Trial notes on a minibinder for a DUF1330 domain-containing protein

The target is a DUF1330 domain-containing protein from Pseudomonadota.

Target sequence: MTKFTGERGDRSIDPTADQVRNLRDNGPEGPVVMLNLLKFRDLAQYPPEAGEPPCSGAAAYARYQTAFSEALKPLTQAEILYDGPVNNIVIGMAGSIETDWDKVLLVRYPSRGHFLGMMADAEYRKSLVHRYAGLERTVLLQCAG

Starting binder sequence: SSYKEVSKAVQKLIIKIIDAKSEEEFVEVLKELVEVLKEYNNKDIIEAVKEFLEEILDDEDELEIFKKYFKQVEQ

The two are predicted to dock like this:
């Protein structure tokens, strides 16, 4: 079973333990908005034992989003504020990994605790195989809601 | 209790643990969490909670207390 052991770098898709603790300890007291910048793999990378037919990274991530909408969103009282593709870079260095994203996803939770509690949920953890299969890079930012 | 009911109860207790303001409150909520986990005895829920708390608890005293009480669930 995987712990929060993400490494900093171009391709990190998990938080480090320090990042999770910082979210817990230094986050806003009220509602939070979690801002996701998402870059999908061209082809999903499932472990062989998952038995999934070939699909795009975006399609794999969509399975994770379906699990979130059906099971986790009601549990966490989360609200999707925005879910849409990135069309253009208006300001920033074109071709940079810092500006090269496929999708923006904004989700509001009643508190940082509701977000963190989702990470402890068994259904969330089961859905992570889809997230890992689909996601090449991400940035996740904690904002006040 | 159904799977959904247990998941909701566990979620509320995890939030209380994250928000606990004293060691006494931490222990009180942890005992309640252990009772819920033992009663329902779902392997996936137990493992998910264990993995999460082992990662987020950074104080050696809290982690030691957690491991002491959580052994009851792993039996």
């Amino acid at each position: 079973m995987t712990k929060f052991t993400g490494e900093r770098g171009d391709r990190s898709i998990d938080p480090t333990a320090d990042q999770v603790r910082n979210l817990r300890d230094n986050g806003p007291e009220g509602p939070v908005v979690m801002l996701n910048l998402l870059k999908f793999r061209d082809l999903a990378q499932y472990p062989p034992e998952a038995g999934e037919p070939p699909c795009s990274g975006a399609a794999a991530y969509a399975r994770y989003q379906t699990a979130f909408s059906e099971a986790l969103k009601p549990l966490t009282q989360a609200e999707i504020l925005y879910d849409g593709p990135v069309n253009n870079i208006v300001i920033g260095m074109a071709g940079s990994i810092e500006t090269d994203w496929d999708k923006v996803l904004l989700v509001r939770y009643p508190s940082r605790g509701h977000f963190l509690g989702m990470m402890a949920d068994a259904e969330y953890r089961k859905s992570l195989v889809h997230r890992y299969a689909g996601l090449e890079r991400t940035v996740l930012l904690q904002c006040a809601g | 209790s159904s799977y959904k009911e247990v998941s909701k109860a566990v979620q509320k207790l995890i939030i209380k643990i994250i928000d606990a303001k004293s060691e006494e409150e931490f222990v009180e909520v942890l005992k309640e969490l252990v009772e819920v986990l033992k009663e329902y005895n779902n392997k996936d829920i137990i493992e998910a909670v264990k993995e999460f708390l082992e990662e987020i608890l950074d104080d050696e005293d809290e982690l030691e207390i957690f491991k002491k009480y959580f052994k009851q669930v792993e039996q």

Everything said here about structure and binding comes from computational prediction, and none of it has been measured.

Trial 1 makes two substitutions in the starting binder, which is the first working design: isoleucine 15 to leucine and glutamate 51 to glutamine. Ile15, in helix 1, packs against the target's Gly113 and His114. Glu51, in helix 3, forms a salt bridge with the target's Arg125 and touches its Met1. For this double variant, the predicted strength of binding shrinks, and the working design stays as it was. Leu15 keeps both of the old contacts, while Gln51 holds Arg125 only by a hydrogen bond. Losing the negative charge opposite an arginine may be part of the cause, though the pair cannot be separated.

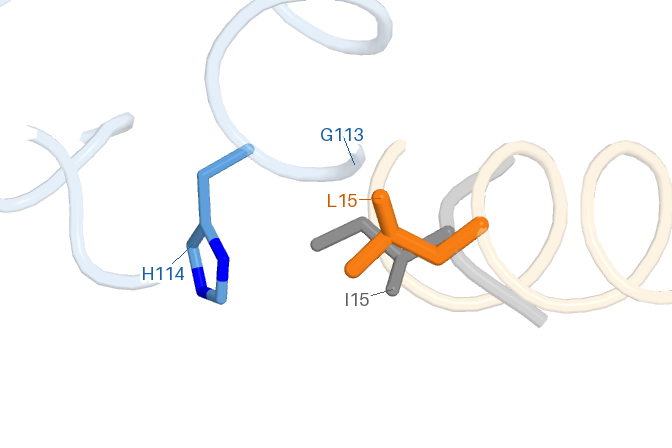
Isoleucine 15 to leucine, with the old side chain in gray, the new one in orange and the target's Gly113 and His114 in blue. These views use one predicted model apiece and draw its polar contacts as dashes; the text counts only contacts that most of the models share.

Trial 2 returns to the same two positions with isoleucine 15 to threonine and glutamate 51 to leucine. The old residues are those just described: Ile15 against Gly113 and His114, Glu51 paired with Arg125. With both substitutions in place, the binder is predicted to bind the target far less strongly, so neither is kept. Thr15 gains a hydrogen bond to the backbone of the target's Gly113 but no longer packs on His114, and Leu51 has only slight contact with Met1 and Arg125. An uncharged leucine cannot replace the salt bridge, which probably contributes; the share due to Thr15 is unknown.

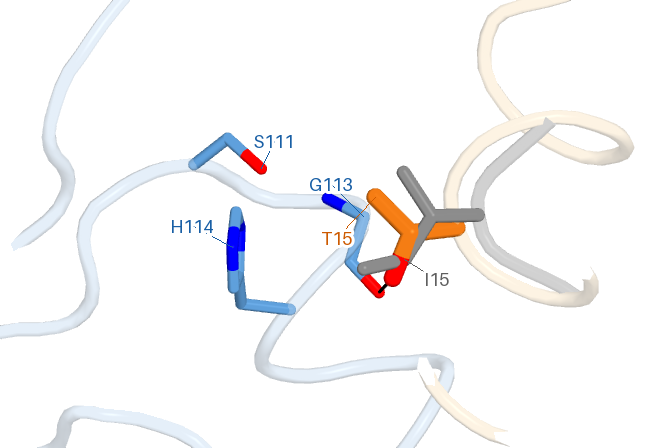
Isoleucine 15 to threonine, shown with the target's Ser111, Gly113 and His114.

Trial 3 makes one change to the binder: phenylalanine 52 to tyrosine. Phe52 sits in helix 3 and packs on the target's Leu116, Met119 and Ala120. The predicted outcome for binding is a large decline, and Phe52 remains. Tyr52 keeps all three contacts, adds packing on the target's Phe4 and gains a hydrogen bond to the backbone of Leu116. The contact list therefore does not account for the result. One possibility is that the added polar hydroxyl sits poorly in a mostly nonpolar patch.

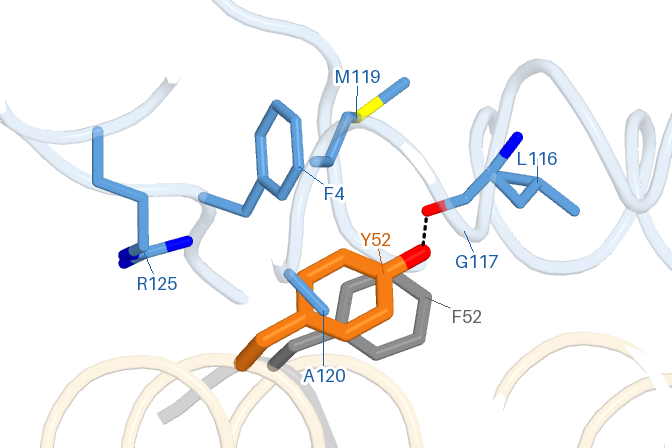
Phenylalanine 52 to tyrosine, shown with the target's Phe4, Leu116, Gly117, Met119, Ala120 and Arg125.

Trial 4 substitutes isoleucine 56 to leucine. Ile56, near the end of helix 3, packs on the target's Val20 and Arg24, and its backbone hydrogen-bonds to Arg24. For the leucine variant, the predicted strength of binding grows, and Leu56 enters the working design. Its backbone now hydrogen-bonds to both Arg21 and Arg24 of the target. The side chain still packs on Arg24 but leaves Val20, and the binder's Ile18 loses its own packing on Arg24. The extra backbone hydrogen bond may help, although the contacts are a mixed account of the gain.

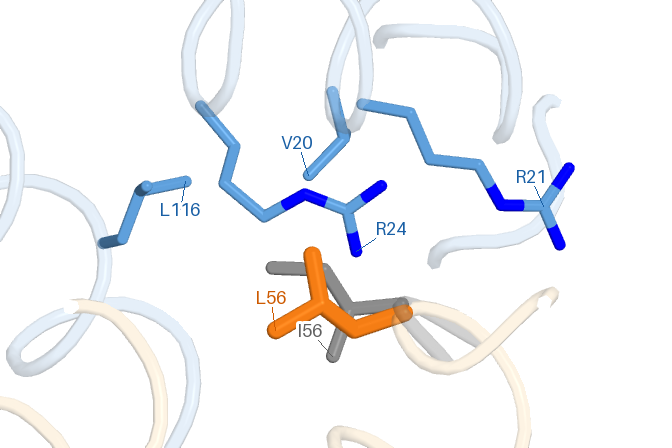
Isoleucine 56 to leucine, shown with the target's Val20, Arg21, Arg24 and Leu116.

Trial 5 substitutes isoleucine 15 to phenylalanine, again at the helix 1 position that rests on the target's Gly113 and His114. If the binder carries this substitution, it is predicted to bind far less strongly; Ile15 stays. The whole binder shifts in the model. Phe15 now lies against the target's Arg24 and Leu116, with a backbone hydrogen bond to Arg24. Elsewhere, Tyr3 loses its hydrogen bond to the target's Glu123, and Lys8 and Gln11 lose their packing on Leu75. The larger aromatic ring is probably too bulky for the original placement.

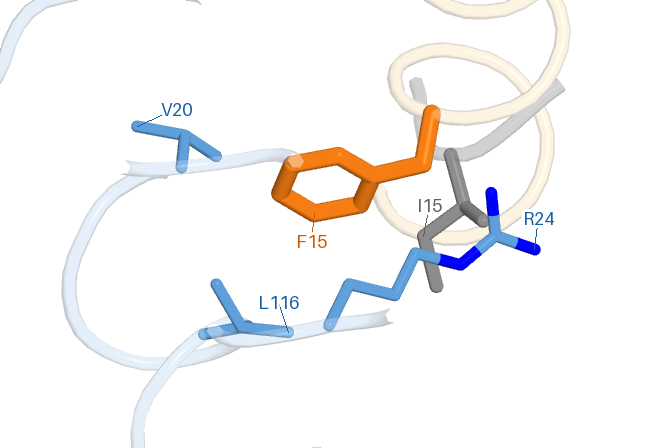
Isoleucine 15 to phenylalanine, with the old binder laid onto the new pose and the target's Val20, Arg24 and Leu116 shown.

Trial 6 brings in two tryptophans: isoleucine 18 to tryptophan and phenylalanine 52 to tryptophan. In the working design Ile18, in helix 1, packs on the target's Leu116, and Phe52 packs on Leu116, Met119 and Ala120. The change is predicted to weaken binding greatly, and the working design is unchanged. Trp18 reaches both Arg24 and Leu116. Trp52 packs on Val20, Met119 and Ala120 and hydrogen-bonds to the backbone of Leu116. Meanwhile the binder's Ile14 loses Ala120, Leu56 loses Arg24, and Glu55 loses a backbone hydrogen bond to Arg21. Two bulky side chains plausibly disturb their neighbors, but which matters more is not shown.

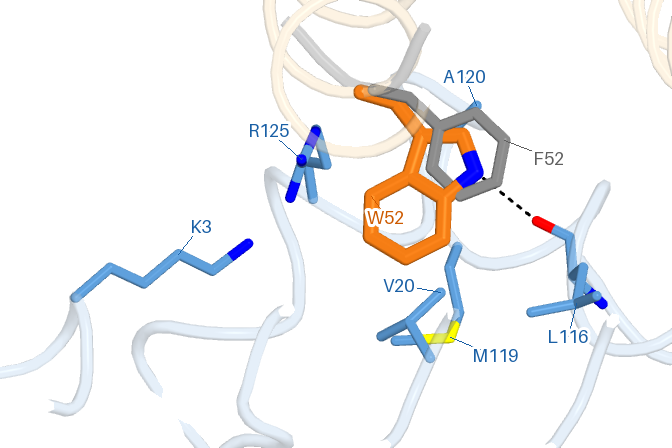
Phenylalanine 52 to tryptophan, shown with the target's Lys3, Val20, Leu116, Met119, Ala120 and Arg125.

Trial 7 pairs glutamate 51 to aspartate with phenylalanine 66 to methionine. Glu51 makes its salt bridge with the target's Arg125; Phe66, in helix 4, has no steady contact with the target. For this variant, the predicted strength of binding persists, about equal to before, and the working design is left alone. Asp51 is shorter and only grazes Arg125, Met66 still touches nothing on the target, and two contacts elsewhere fade: Lys8 on Leu75, and the salt bridge between the binder's Asp58 and the target's Arg24. Keeping a negative charge near Arg125 may be what limits the damage.

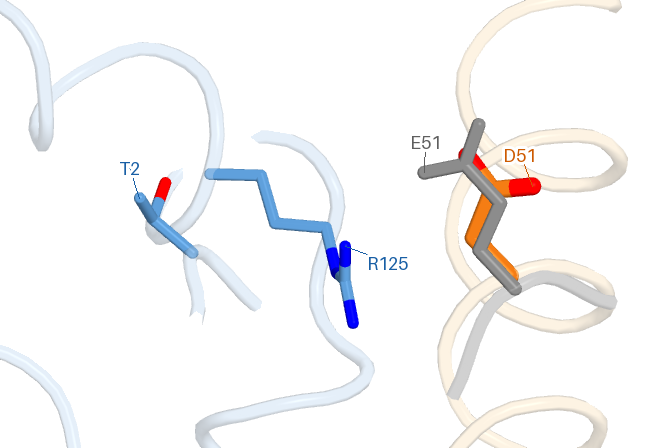
Glutamate 51 to aspartate, shown with the target's Thr2 and Arg125.

Trial 8 substitutes glutamine 11 to leucine and alanine 48 to serine. Gln11, in helix 1, packs on the target's Leu75 and Gly117; Ala48, in helix 3, packs on its Ala122. With both changes, the binder is predicted to bind more strongly, and both are carried forward. Leu11 and Ser48 keep the contacts of the residues they replace. Ile18 regains Arg24, while Lys8 loses Leu75. A nonpolar side chain suits Leu75 better than an amide does, which may explain some of the gain, but the two substitutions are not tested apart.

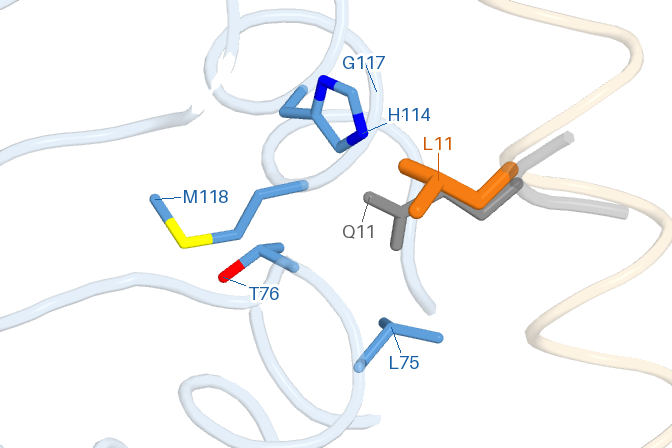
Glutamine 11 to leucine, shown with the target's Leu75, Thr76, His114, Gly117 and Met118.

Trial 9 changes serine 48 to aspartate and leucine 56 to phenylalanine. Ser48 packs on the target's Ala122; Leu56 packs on Arg24 and makes backbone hydrogen bonds to Arg21 and Arg24. The predicted outcome for binding is a large decline, and both old residues stay. Asp48 touches Ala122 and also Arg125, and Phe56 keeps Arg24 but loses the backbone bond to Arg21. Tyr3 loses its hydrogen bond to Glu123, Ile18 its packing on Arg24, and Asp44 its packing on Lys126. An acid near Arg125 should be welcome on charge alone, so the added bulk at 56 is a possible cause, not an established one.

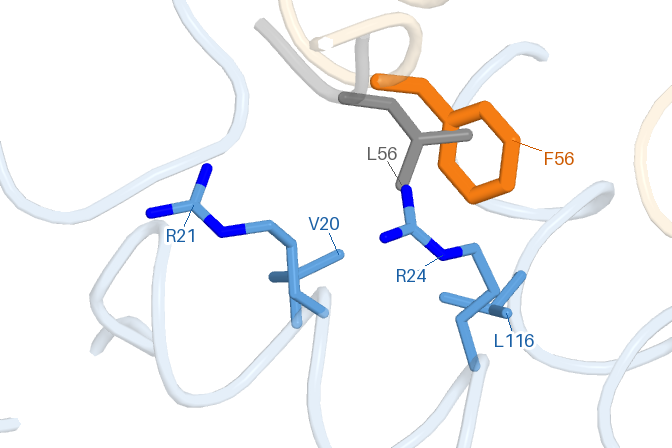
Leucine 56 to phenylalanine, shown with the target's Val20, Arg21, Arg24 and Leu116.

Trial 10 combines three substitutions: isoleucine 18 to threonine, aspartate 19 to glutamate and glutamate 55 to phenylalanine. Ile18 packs on the target's Arg24 and Leu116. Asp19, also in helix 1, has no steady target contact. Glu55, in helix 3, packs on Phe4 and Ala17, with a backbone hydrogen bond to Arg21. For the triple variant, the predicted strength of binding grows, and all three changes join the working design. Thr18 keeps both contacts and Glu19 still has none. Phe55 packs on Arg8, Thr16, Ala17 and Val20 and keeps its backbone bond. The wider nonpolar contact of Phe55 is the likeliest source of the gain, though nothing here isolates it.

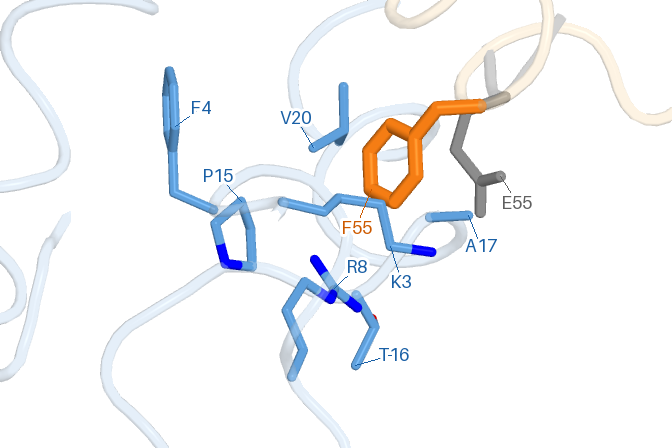
Glutamate 55 to phenylalanine, shown with the target's Lys3, Phe4, Arg8, Pro15, Thr16, Ala17 and Val20.

Trial 11 substitutes leucine 56 to lysine. Leu56 now packs on the target's Arg24, with a backbone hydrogen bond to Arg21. If lysine takes its place, the binder is predicted to bind far less strongly, so Leu56 stays. Lys56 still packs on Arg24, but its positive charge lies close to the arginine's, and the backbone hydrogen bonds to Arg21 from both 56 and Phe55 are gone. Repulsion between like charges is the probable reason.

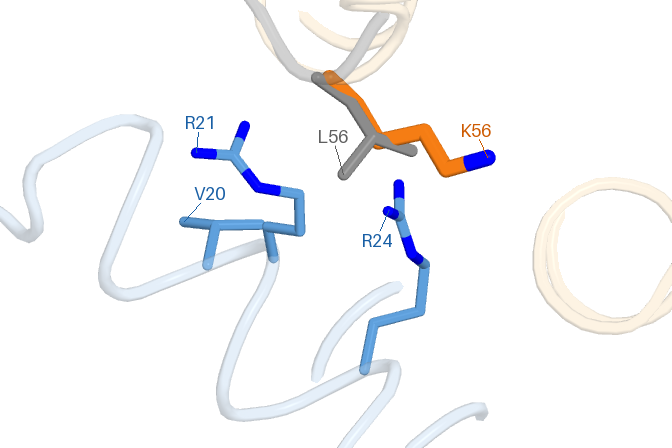
Leucine 56 to lysine, shown with the target's Val20, Arg21 and Arg24.

Trial 12 substitutes leucine 30 to methionine, in helix 2, where the old side chain has no steady contact with the target. The predicted outcome for binding is essentially no change, and Leu30 is retained. Met30 makes no steady target contact either. Exchanging one nonpolar side chain for another away from the interface gives little reason to expect a difference.

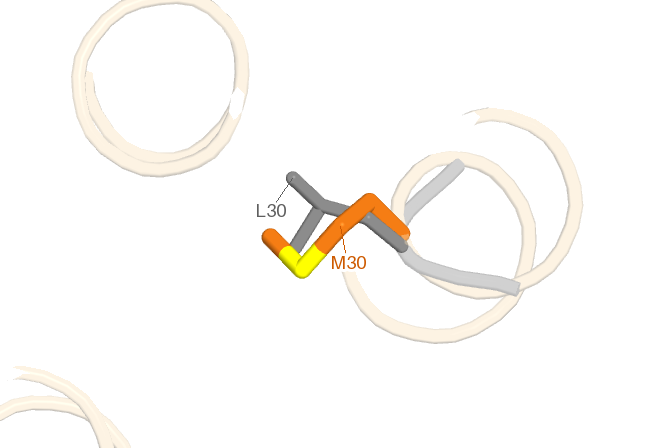
Leucine 30 to methionine, with no target residue close enough to be drawn.

Trial 13 makes three substitutions: leucine 11 to tyrosine, phenylalanine 52 to isoleucine and leucine 56 to glutamine. Leu11 packs on the target's Leu75 and Gly117, Phe52 on Leu116, Met119 and Ala120, and Leu56 on Arg24. For this variant, the predicted strength of binding shrinks greatly; none of the three is adopted. Tyr11 gathers more contacts, including Thr76, His114 and Met118, and a hydrogen bond to the backbone of His114. Ile52 loses Leu116 but touches Phe4 and Arg125. Gln56 moves to Val20, and the backbone bonds to Arg21 from 56 and 55 vanish. Those losses may outweigh what Tyr11 adds, but the three effects remain tangled.

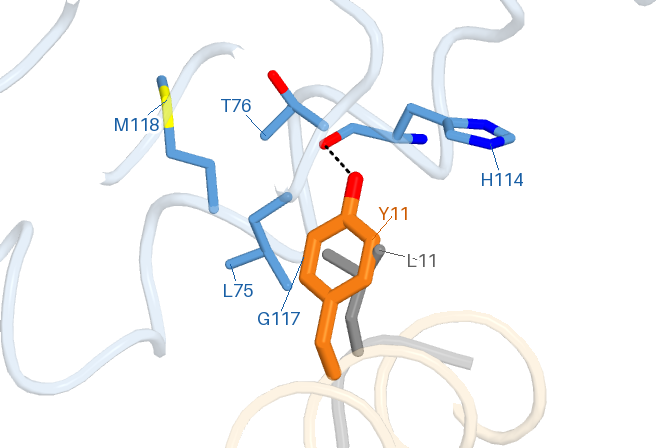
Leucine 11 to tyrosine, shown with the target's Leu75, Thr76, His114, Gly117 and Met118.

Trial 14 substitutes threonine 18 to tyrosine. Thr18 packs on the target's Arg24 and Leu116. With tyrosine there, the binder is predicted to bind less strongly, and Thr18 stays. Tyr18 looks busier: it packs on Arg24, Arg112, Gly113 and Leu116, and hydrogen-bonds to Arg112 and to the backbone of Arg24. The contacts do not explain the decline; the cost of fitting a much larger side chain is one possibility.

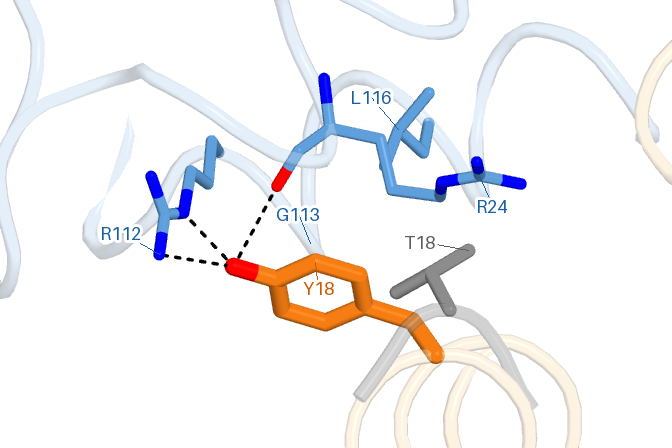
Threonine 18 to tyrosine, shown with the target's Arg24, Arg112, Gly113 and Leu116.

Trial 15 repeats threonine 18 to tyrosine and adds leucine 11 to histidine. Leu11 packs on the target's Leu75 and Gly117, Thr18 on Arg24 and Leu116. The predicted outcome for binding is a large decline, steeper than for Tyr18 alone, and the working design is kept. His11 holds the old contacts and adds His114, including a hydrogen bond to its backbone; Tyr18 again bonds to Arg112 and to the backbone of Arg24. Since Tyr18 is common to both trials, histidine appears to add harm, perhaps because a polar ring suits Leu75 less well than leucine.

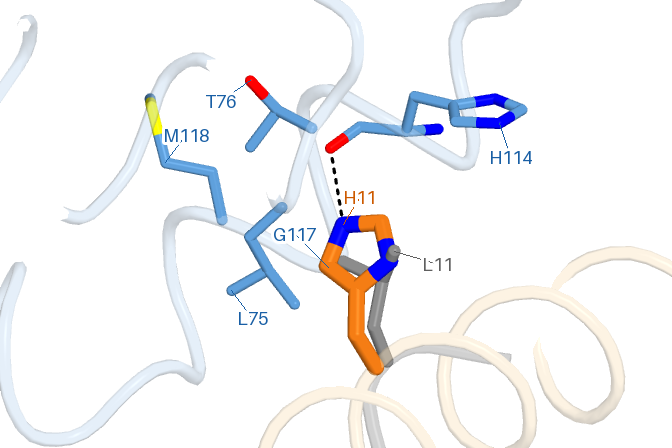
Leucine 11 to histidine, shown with the target's Leu75, Thr76, His114, Gly117 and Met118.

Trial 16 substitutes serine 48 to arginine and valine 49 to leucine. Ser48 packs on the target's Ala122 and Arg125, and Val49 has only marginal contact with Ala120. For this pair, the predicted strength of binding shrinks greatly, and both old residues remain. Arg48 packs on Met1 and Arg125, placing like charges close together, while Leu49 is as marginal as valine was. Asp44 loses its salt bridge with Lys126, and Tyr3 its hydrogen bond to Glu123. Charge repulsion at Arg125 is the likely reason, with some doubt left by Leu49.

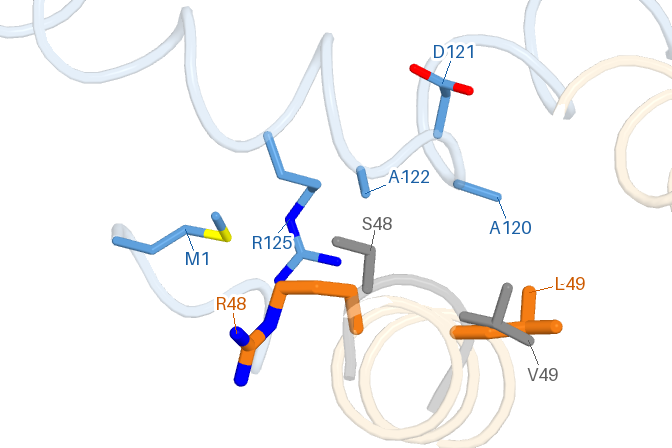
Serine 48 to arginine and valine 49 to leucine, shown with the target's Met1, Ala120, Asp121, Ala122 and Arg125.

Trial 17 substitutes serine 48 to lysine and phenylalanine 52 to tryptophan. Ser48 packs on the target's Ala122 and Arg125; Phe52 packs on Leu116, Met119 and Ala120. Carrying both, the binder is predicted to bind far less strongly, and the working design stands. The model does not settle on a reliable placement, so no new contacts can be read. A positive charge brought near Arg125 may contribute, but the pair is not resolved.

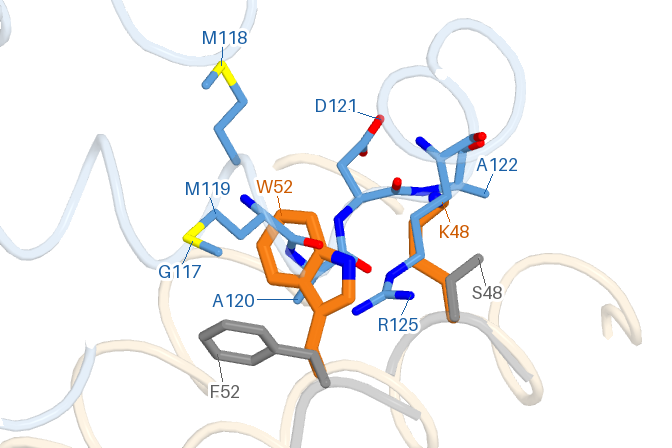
Phenylalanine 52 to tryptophan and serine 48 to lysine, with the variant laid onto the earlier design's pose and the target's Gly117, Met118, Met119, Ala120, Asp121, Ala122 and Arg125 shown.

The best design overall is the one formed in trial 10, predicted to bind far more strongly than the starting binder. It carries Leu11, Thr18, Glu19, Ser48, Phe55 and Leu56.

Final binder sequence: SSYKEVSKAVLKLIIKITEAKSEEEFVEVLKELVEVLKEYNNKDIIESVKEFLEFLLDDEDELEIFKKYFKQVEQ

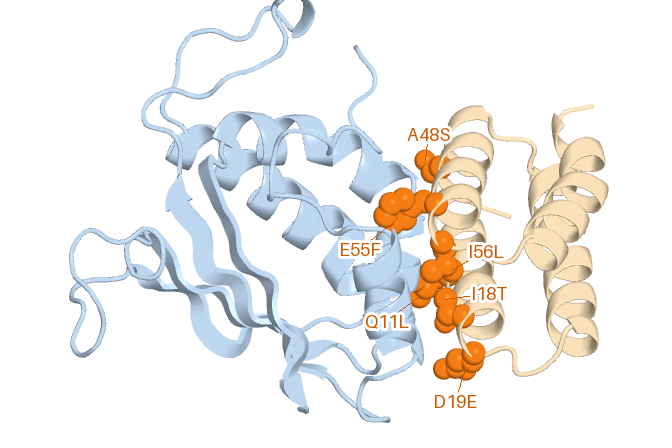
The whole final complex, with the target in pale blue, the binder in pale orange and the side chains that differ from the start as orange spheres.

Taken together, the predictions favor a binder that meets this target with one face each of helix 1 and helix 3. On helix 1, position 11 favors leucine against Leu75 and Gly117; histidine appears harmful, and tyrosine fares badly in company. Position 15 favors isoleucine beside Gly113 and His114, with phenylalanine clearly too disruptive. Position 18 favors a modest side chain such as threonine over tyrosine, even though tyrosine makes more contacts.

On helix 3, position 52 favors phenylalanine against Leu116, Met119 and Ala120: tyrosine alone is costly, and tryptophan and isoleucine appear only in weaker combinations. Position 55 seems to favor a large nonpolar side chain over Ala17 and Val20, and position 56 favors leucine, not lysine, beside Arg24. Position 48 appears to want something small and uncharged, since aspartate, arginine and lysine all appear in much weaker variants, each alongside another change.

The target's arginines and Lys126 call for acids. Glu51 faces Arg125, where aspartate seems tolerable and uncharged replacements accompany losses; Asp44 pairs with Lys126 and Asp58 with Arg21, though neither is tested by substitution. The predictions advise against adding positive charge near Arg24 or Arg125, against oversized rings in the close-packed positions, and against judging a substitution by its number of contacts alone.